Editing a nanobody against TFB5

Target, the TFB5 subunit of transcription and DNA repair factor IIH from Sordariomycetes: MPKARRGVLIECDPSIKSIIMNIDSENNEYILHDLDDTHLVIQENKIQDLKRKLDDRLKETVQEIERDSDSDRDVKDGKGR

Starting binder, a nanobody numbered sequentially along its chain: QVQLQESGGGLVQAGGSLRLSCKASGIFRDIDVMTWYRQAPGKERELVALIDDDGVTVTVDSVKGRFTISRDNVQNTVYLEMNNLKPEDTAVYYCNAKDEEGGAQYWGQGTQVTVSS

Modelled complex:
């Protein structure tokens, strides 16, 4: 690339940042800089792939909450909440 | 230890332009990221633009298309070219450098930018 690459600044709460860091942890292919608790710099050419993976992780989390609400089987003894 | 010196601030009319400079000097290995922040009276300091040692740049949406960050590695200087300035750009602009190894941060003293209508 003859030009310098562009990054995208992500501002998000720490819980979302943790998910992004988890996604990045295998190959370190997304995060260019971890600036502070609510800011990351992501490679511009990777931002769409990262958004897709983040959306998938968030959909899984929502579906797990819904399944736990609808199903209470083998939650073992019902004393856990 | 890294020392940062901002310059280029001043008073301009709306629609005008300024070019800020942040010269880094001192003993350091590699600066990972150099960042411009600004702080208006009564507001929190906010990130404006950054550039890293590979030349990757970021500019926040509020100044996108108006501000451009660049770097001169020979002079260890980072520039913020500000065009089409608006009164809401009035602030003290600070340069920040983040060290690659330990995440140590260094701050300049700031330079005042005032945009009059």
């Amino acid at each position: 690339m003859p030009k310098a690459r562009r990054g995208v600044l992500i501002e998000c709460d720490p819980s979302i940042k943790s998910i992004i860091m988890n996604i990045d942890s295998e190959n370190n292919e997304y995060i260019l800089h971890d600036l502070d608790d609510t800011h990351l710099v992501i490679q511009e050419n990777k931002i769409q792939d990262l958004k897709r993976k983040l959306d998938d992780r968030l959909k899984e989390t929502v579906q797990e909450i819904e399944r736990d609400s609808d199903s209470d089987r083998d939650v073992k003894d019902g004393k856990g909440r | 230890q890294v020392q940062l010196q901002e310059s280029g601030g001043g008073l301009v009319q709306a629609g005008g332009s300024l070019r800020l400079s942040c010269k880094a000097s001192g003993i350091f290995r590699d600066i990972d990221v150099m960042t411009w922040y600004r702080q208006a009276p009564g507001k929190e300091r906010e990130l404006v633009a950054l550039i890293d040692d590979d030349g990757v740049t970021v500019t926040v949406d509020s100044v996108k298309g108006r501000f451009t960050i660049s770097r001169d590695n020979v002079q260890n200087t980072v520039y913020l070219e500000m065009n089409n300035l608006k009164p809401e750009d009035t602030a003290v602009y600070y340069c920040n450098a983040k060290d690659e190894e330990g995440g140590a941060q260094y701050w300049g003293q700031g330079t005042q930018v005032t945009v009059s209508s």

The site is a stretch of target strands, comprising G7 to L9, L32 to D36, H39 and V41, with the loop residues A4 and R5 alongside. All structures and binding outcomes here are computed, and none has been measured. Each step edits the parent sequence, meaning the best design so far, and is compared with it.

Step 1 is D32->G + V56->R. Binder D32, in CDR1, hydrogen-bonds to target H33, while V56, in CDR2, packs against target R5, R6 and L32. If these edits are made, binding is likely to be comparable, so the parent sequence stays. G32 only grazes H33, but R56 bonds to the target's R5 backbone and framework Y37 to target D36. Gains and losses may cancel.

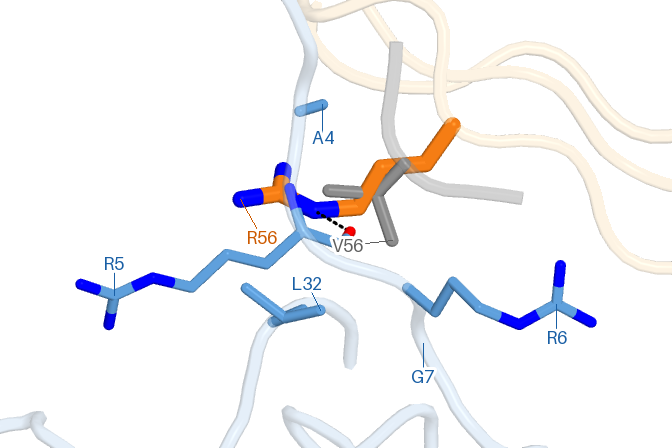
V56->R near target R5, R6 and L32, with the old side chain gray, the new one orange and target residues blue. Throughout, dashed lines are the polar contacts of just the one model drawn; the text follows the consensus of the predictions, so the two can differ.

Step 2 is V56->Y + G102->R. V56 again starts against target R5, R6 and L32, and G102, in CDR3, has no lasting contact. The variant has higher predicted affinity and becomes the parent sequence. The pose shifts: Y56 lies against target R6 and G7 and bonds to the G7 backbone, while binder V33 reaches target L35 and Y37 engages target D36. Glycine leaves room for a ring, which may explain the gain, though R102 could contribute without touching.

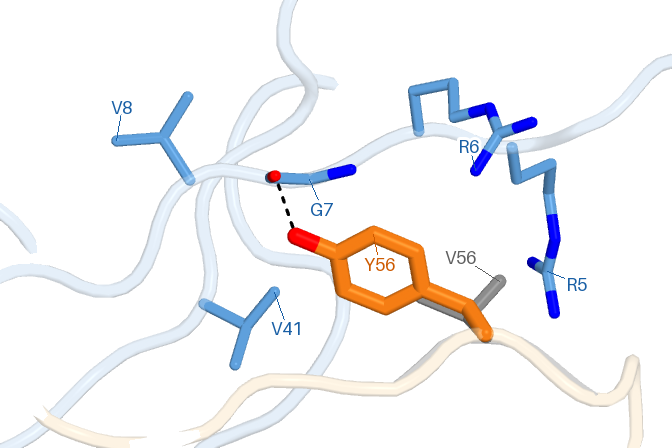
V56->Y near target R6 and G7, with the old binder laid onto the new pose.

Step 3 is L50->F + D52->S, both in CDR2. L50 rests on target L35, and D52 both packs against and hydrogen-bonds to target H33. The predicted outcome is a loss of affinity. F50 reaches target V41 as well as L35, but S52 hardly meets H33. The extra packing may not repay the lost bond.

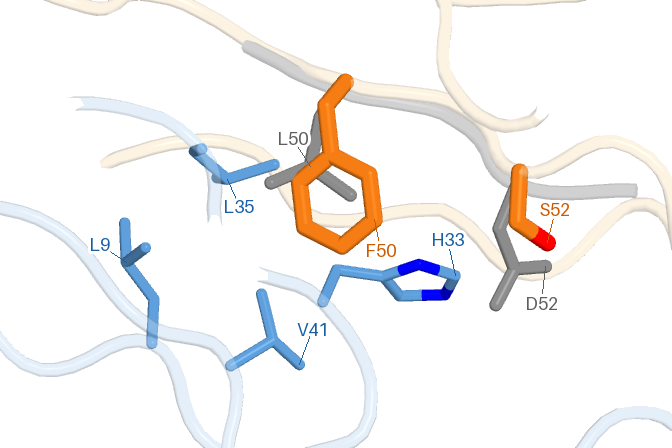
L50->F + D52->S beside target H33, L35 and V41.

Step 4 is V58->F + E100->S. V58, in CDR2, touches target L9, and E100, in CDR3, bonds to and leans on target H33. With these edits, binding is likely to be poorer. F58 adds target V8, but the pose moves, S100 loses contact, and binder V33 and K98 stop packing on target H33 and L35, respectively. The bulky ring or the shortened side chain could be responsible.

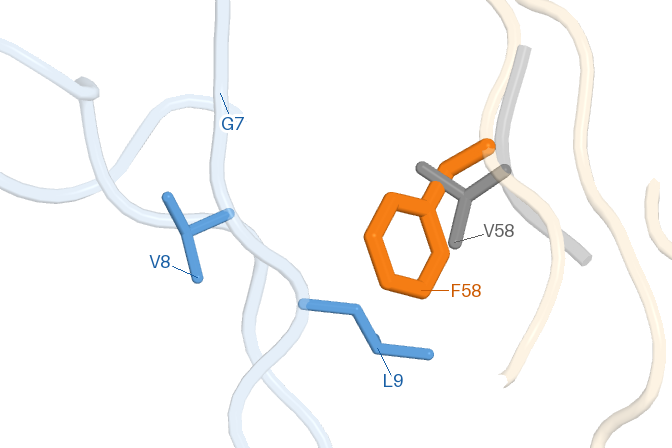
V58->F beside target V8 and L9.

Step 5 is K98->N + E100->Y, both in CDR3. K98 lies along target L35 and bonds to its backbone, while E100 holds target H33. Predicted affinity falls far below that of the parent sequence. Y100 preserves the H33 contacts, but N98 only brushes target D34 and L35. Asparagine probably lacks the reach of lysine, and a new salt bridge from binder D52 to target R5 does not compensate.

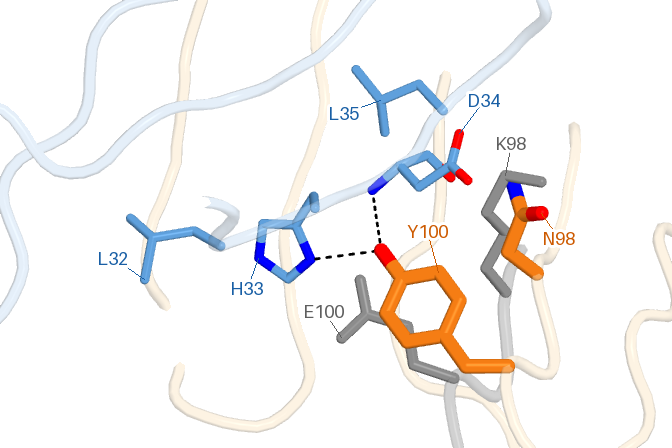
K98->N + E100->Y near target H33, D34 and L35.

Step 6 is T35->N + D52->Y + D54->S. T35, in CDR1, grazes target L35, D52 bonds to target H33, and D54, in CDR2, forms a salt bridge with target R5. The prediction is a large loss of affinity. No reliable pose emerges, so contacts cannot explain it, although removing both acidic partners is a plausible cause.

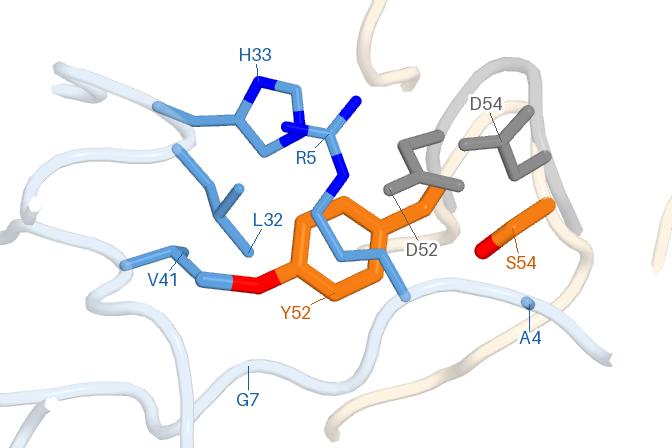
D52->Y + D54->S near target R5 and H33.

Step 7 is V33->I + D54->P. V33, in CDR1, sits against target H33 and L35, and D54 pairs with target R5. If these edits are made, binding is expected to be poorer. I33 keeps only H33, P54 cannot form the salt bridge, and binder K98 stops packing on L35 while gaining a bond to the target's D34 backbone. Thinner cover over L35 may matter, as may proline's constraint on the loop.

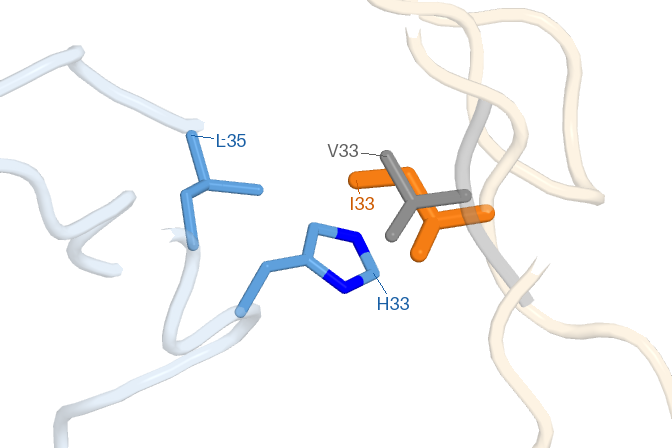
V33->I beside target H33 and L35.

Step 8 is V58->D + E100->Y + E101->R. V58 touches target L9, E100 holds target H33, and E101, in CDR3, has no stable partner. This variant shows increased predicted affinity and becomes the parent sequence. D58 and Y100 keep their predecessors' contacts, and R101 stays free. Elsewhere, framework L47 gains target L9, binder L50 trades target L35 for L9, and Y37 bonds to the L35 backbone. Better seating may be the reason, but no single edit can take the credit.

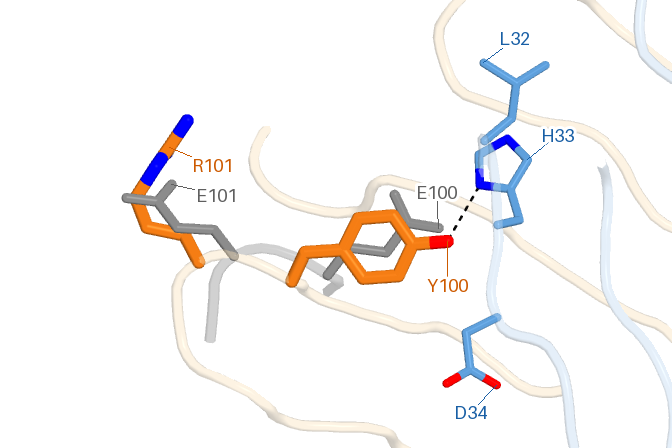
E100->Y + E101->R near target L32, H33 and D34.

Step 9 is R29->S + D30->G + D54->E. R29 and D30, in CDR1, make no steady contact, and D54 now rests on target A4. The predicted outcome is essentially no change in affinity, and the edits are not kept. None of the new residues holds on to the target, which suggests that the A4 contact is dispensable.

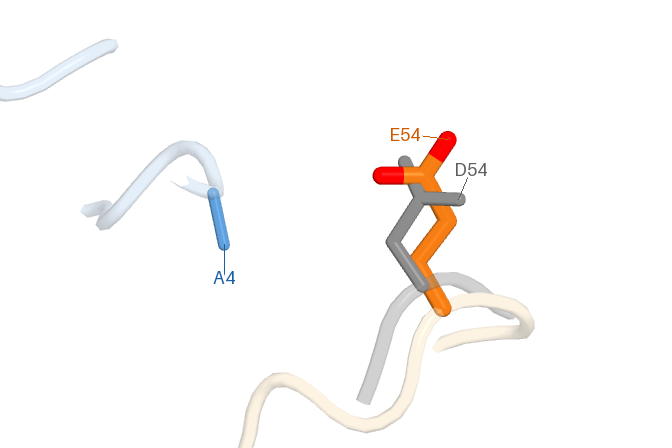
D54->E near target A4.

Step 10 is L50->I + D54->P + Y56->V. L50 covers target L9 and V41, D54 touches target A4, and Y56 covers target G7 and V41. With these edits, binding is likely to be much poorer. I50 exchanges L9 for target L35, P54 makes no contact, and V56 keeps only G7. The branched replacements may fit this hydrophobic patch less well, though the proline is also a suspect.

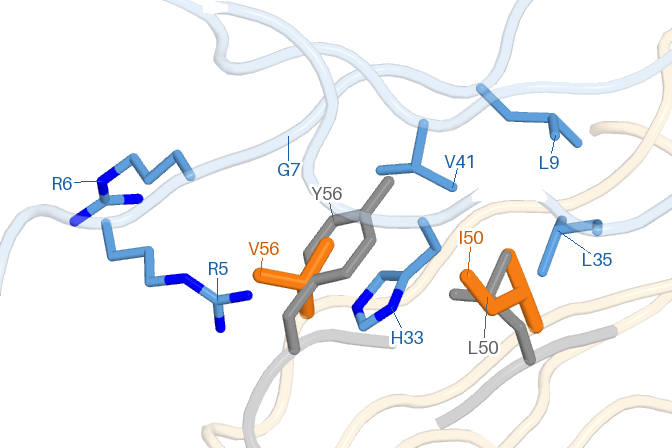
L50->I + Y56->V near target G7, L9, L35 and V41.

Step 11 is D30->G + D53->S. Neither D30 nor D53, in CDR2, has a steady partner on the target. Predicted affinity roughly matches that of the parent sequence, which stays. The new residues are also unengaged. Salt bridges appear from binder D52 and D54 to target R6 and from D58 to target R5, but seem to add little, perhaps because water competes for exposed charges.

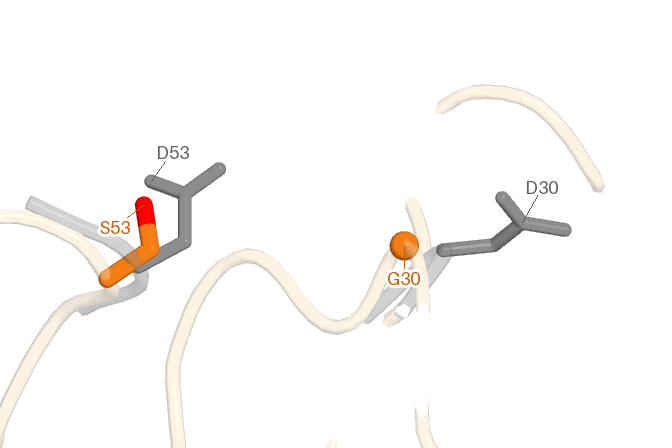
D30->G + D53->S, with no target residue close enough to be drawn.

Step 12 is D52->S + Y56->W + Y100->F. D52 and Y100 each bond to target H33, and Y56 lies over target G7 and V41. The prediction is a large loss of affinity. W56 adds target R6, but S52 barely reaches H33, F100 has no hydroxyl to bond with, and binder L50 loses V41. Leaving the histidine without these polar partners is a likely cause, echoing the loss with S52 in step 3.

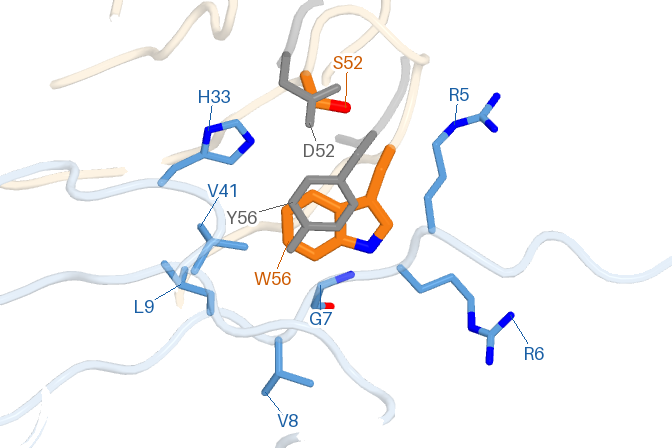
D52->S + Y56->W near target R6, G7, H33 and V41.

Step 13 is D54->E + Y56->F + Y100->E. D54 touches target A4, Y56 covers target G7 and V41, and Y100 holds target H33. If these edits are made, binding is likely to be comparable, and the parent sequence is unchanged. E54 grazes target R5, while F56 and E100 reproduce the old contacts. The ring at 56 appears to matter more than its hydroxyl, and glutamate seems an adequate substitute at 100.

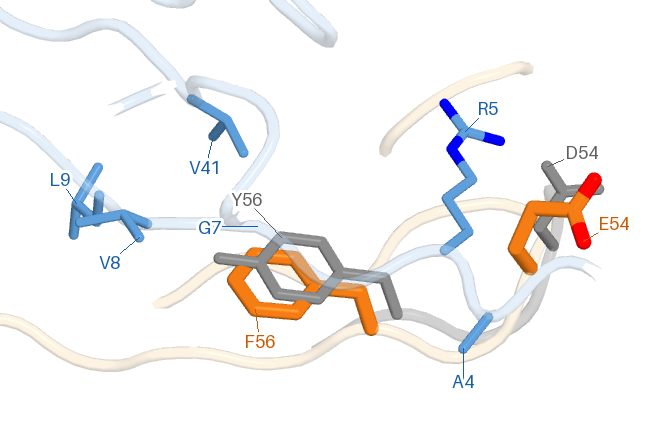
D54->E + Y56->F near target A4, R5, G7 and V41.

Step 14 is D32->T + Y100->R. D32 by now only skims target H33, whereas Y100 bonds to it and packs against it. The variant's predicted affinity is about level with that of the parent sequence, so it is set aside. T32 also skims H33, and R100 has no lasting contact. The bond from position 100 therefore looks optional, at least while D52 is present.

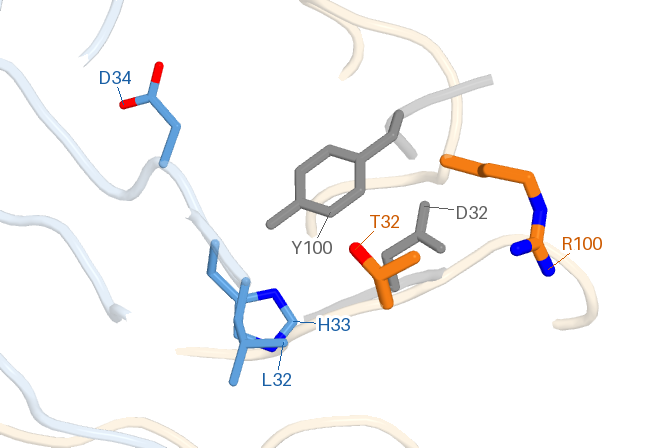
D32->T + Y100->R near target L32, H33 and D34.

Step 15 is L50->S + Y56->R. Between them, L50 and Y56 cover target G7, L9 and V41. The predicted outcome is a steep drop in affinity, and the binder cannot be placed with confidence. Polar side chains presumably suit this nonpolar patch poorly. Arginine at 56 was tolerated in step 1, but there it replaced valine and L50 was intact.

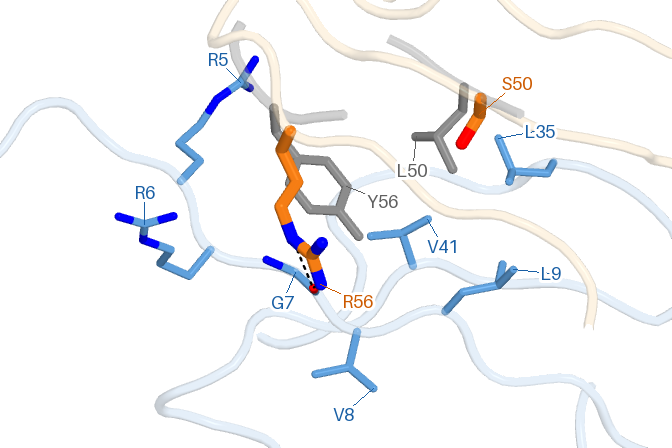
L50->S + Y56->R near target G7, L9 and V41.

Step 16 is V33->W + T35->I + L50->I. V33 meets target H33 and L35, T35 grazes L35, and L50 covers target L9 and V41. With these edits, binding is expected to be far poorer. All three new residues press on L35, but binder Y37 and K98 lose their bonds to its backbone, and positions 47 and 50 let go of L9. The added bulk probably pushes the binder out of place.

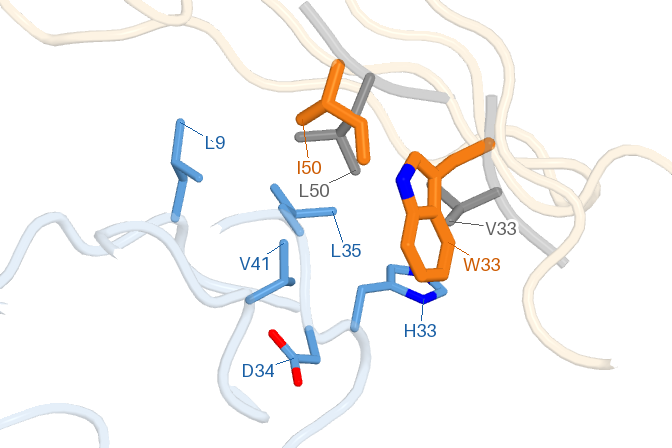
V33->W + L50->I near target L9, H33, L35 and V41.

Step 17 is D52->Q + D54->W. D52 bonds to target H33, and D54 rests on target A4. Predicted affinity is sharply decreased, and there is no dependable pose to inspect. Glutamine can hydrogen-bond but is longer than aspartate and uncharged, so it may fit H33 poorly. The large tryptophan could also be to blame.

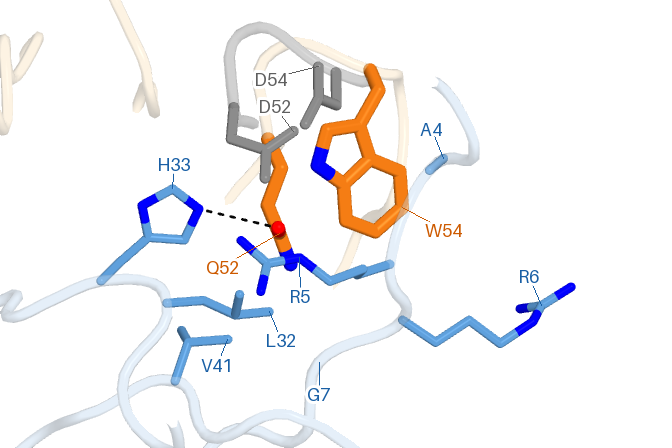
D52->Q + D54->W near target A4, R5 and H33.

Step 18 is D32->Q + Y56->H + T59->Y. D32 skims target H33, Y56 covers target G7 and V41, and T59, in CDR2, skims target L9. The prediction is a large loss of affinity. Q32 and Y59 remain marginal, while H56 bonds to the G7 backbone but misses V41. Binder Y100 moves its bond from H33 to the target's D34 backbone. A smaller, more polar ring at 56 may cover the patch inadequately.

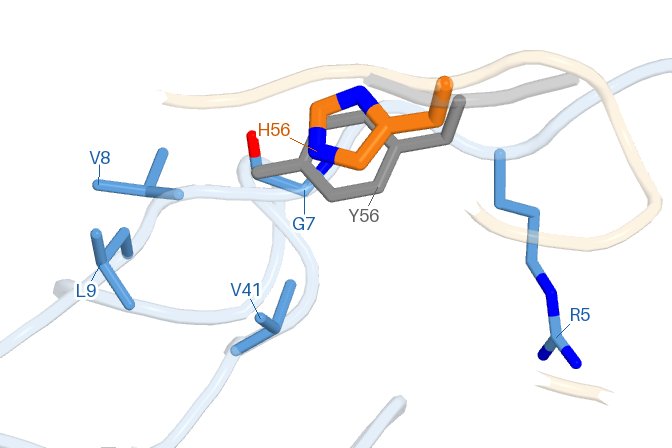
Y56->H near target G7 and V41.

Step 19 is V33->T + Y56->M + K98->A. V33 touches target H33 and L35, Y56 covers target G7 and V41, and K98 grips L35. If these edits are made, binding is likely to be much poorer. M56 keeps both contacts, but T33, A98 and the unedited L47 all lose L35. As in step 5, losing the lysine's hold there is a plausible cause.

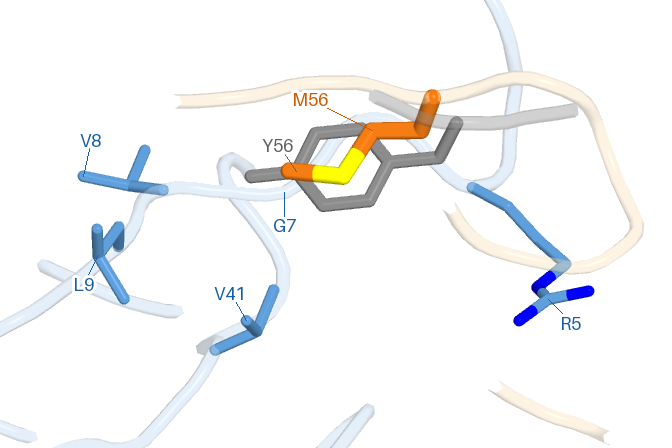
Y56->M near target G7 and V41.

The best design overall comes from step 8 and carries V56->Y + V58->D + E100->Y + E101->R + G102->R. It is predicted to bind far better than the starting nanobody, with moderate confidence in its modelled interface.

Final sequence: QVQLQESGGGLVQAGGSLRLSCKASGIFRDIDVMTWYRQAPGKERELVALIDDDGYTDTVDSVKGRFTISRDNVQNTVYLEMNNLKPEDTAVYYCNAKDYRRGAQYWGQGTQVTVSS

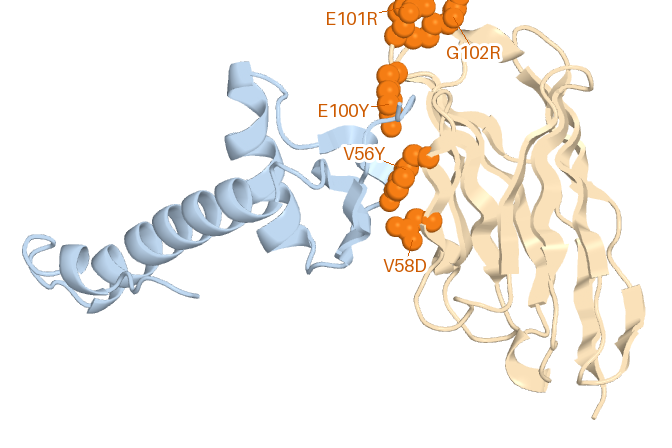
The whole final complex, with the target pale blue, the binder pale orange and side chains that differ from the start as orange spheres.

The predictions favor a binder that combines well-fitted hydrophobic cover with a few precise hydrogen bonds. Over target G7, L9 and V41, they favor leucine at binder position 50 and tyrosine or phenylalanine at 56, with framework L47 touching target L9, L35 and H39. Around target L35, they favor a compact valine at 33, a long lysine at 98 to reach the backbone, and Y37, which also bonds to target D36. At target H33, the preferred partner is aspartate at 52. Every variant that replaced V33, L50, D52 or K98 lost predicted affinity, although always alongside other edits.

There is more freedom at binder positions 29, 30, 32 and 53. Position 100 accepts tyrosine, glutamate or arginine, 54 accepts either acid, and the best design has aspartate at 58. The predictions argue against crowding target L35, shortening the binder's K98, putting proline at 54 or making the hydrophobic cover polar, and they give little reward for extra salt bridges to target R5 and R6.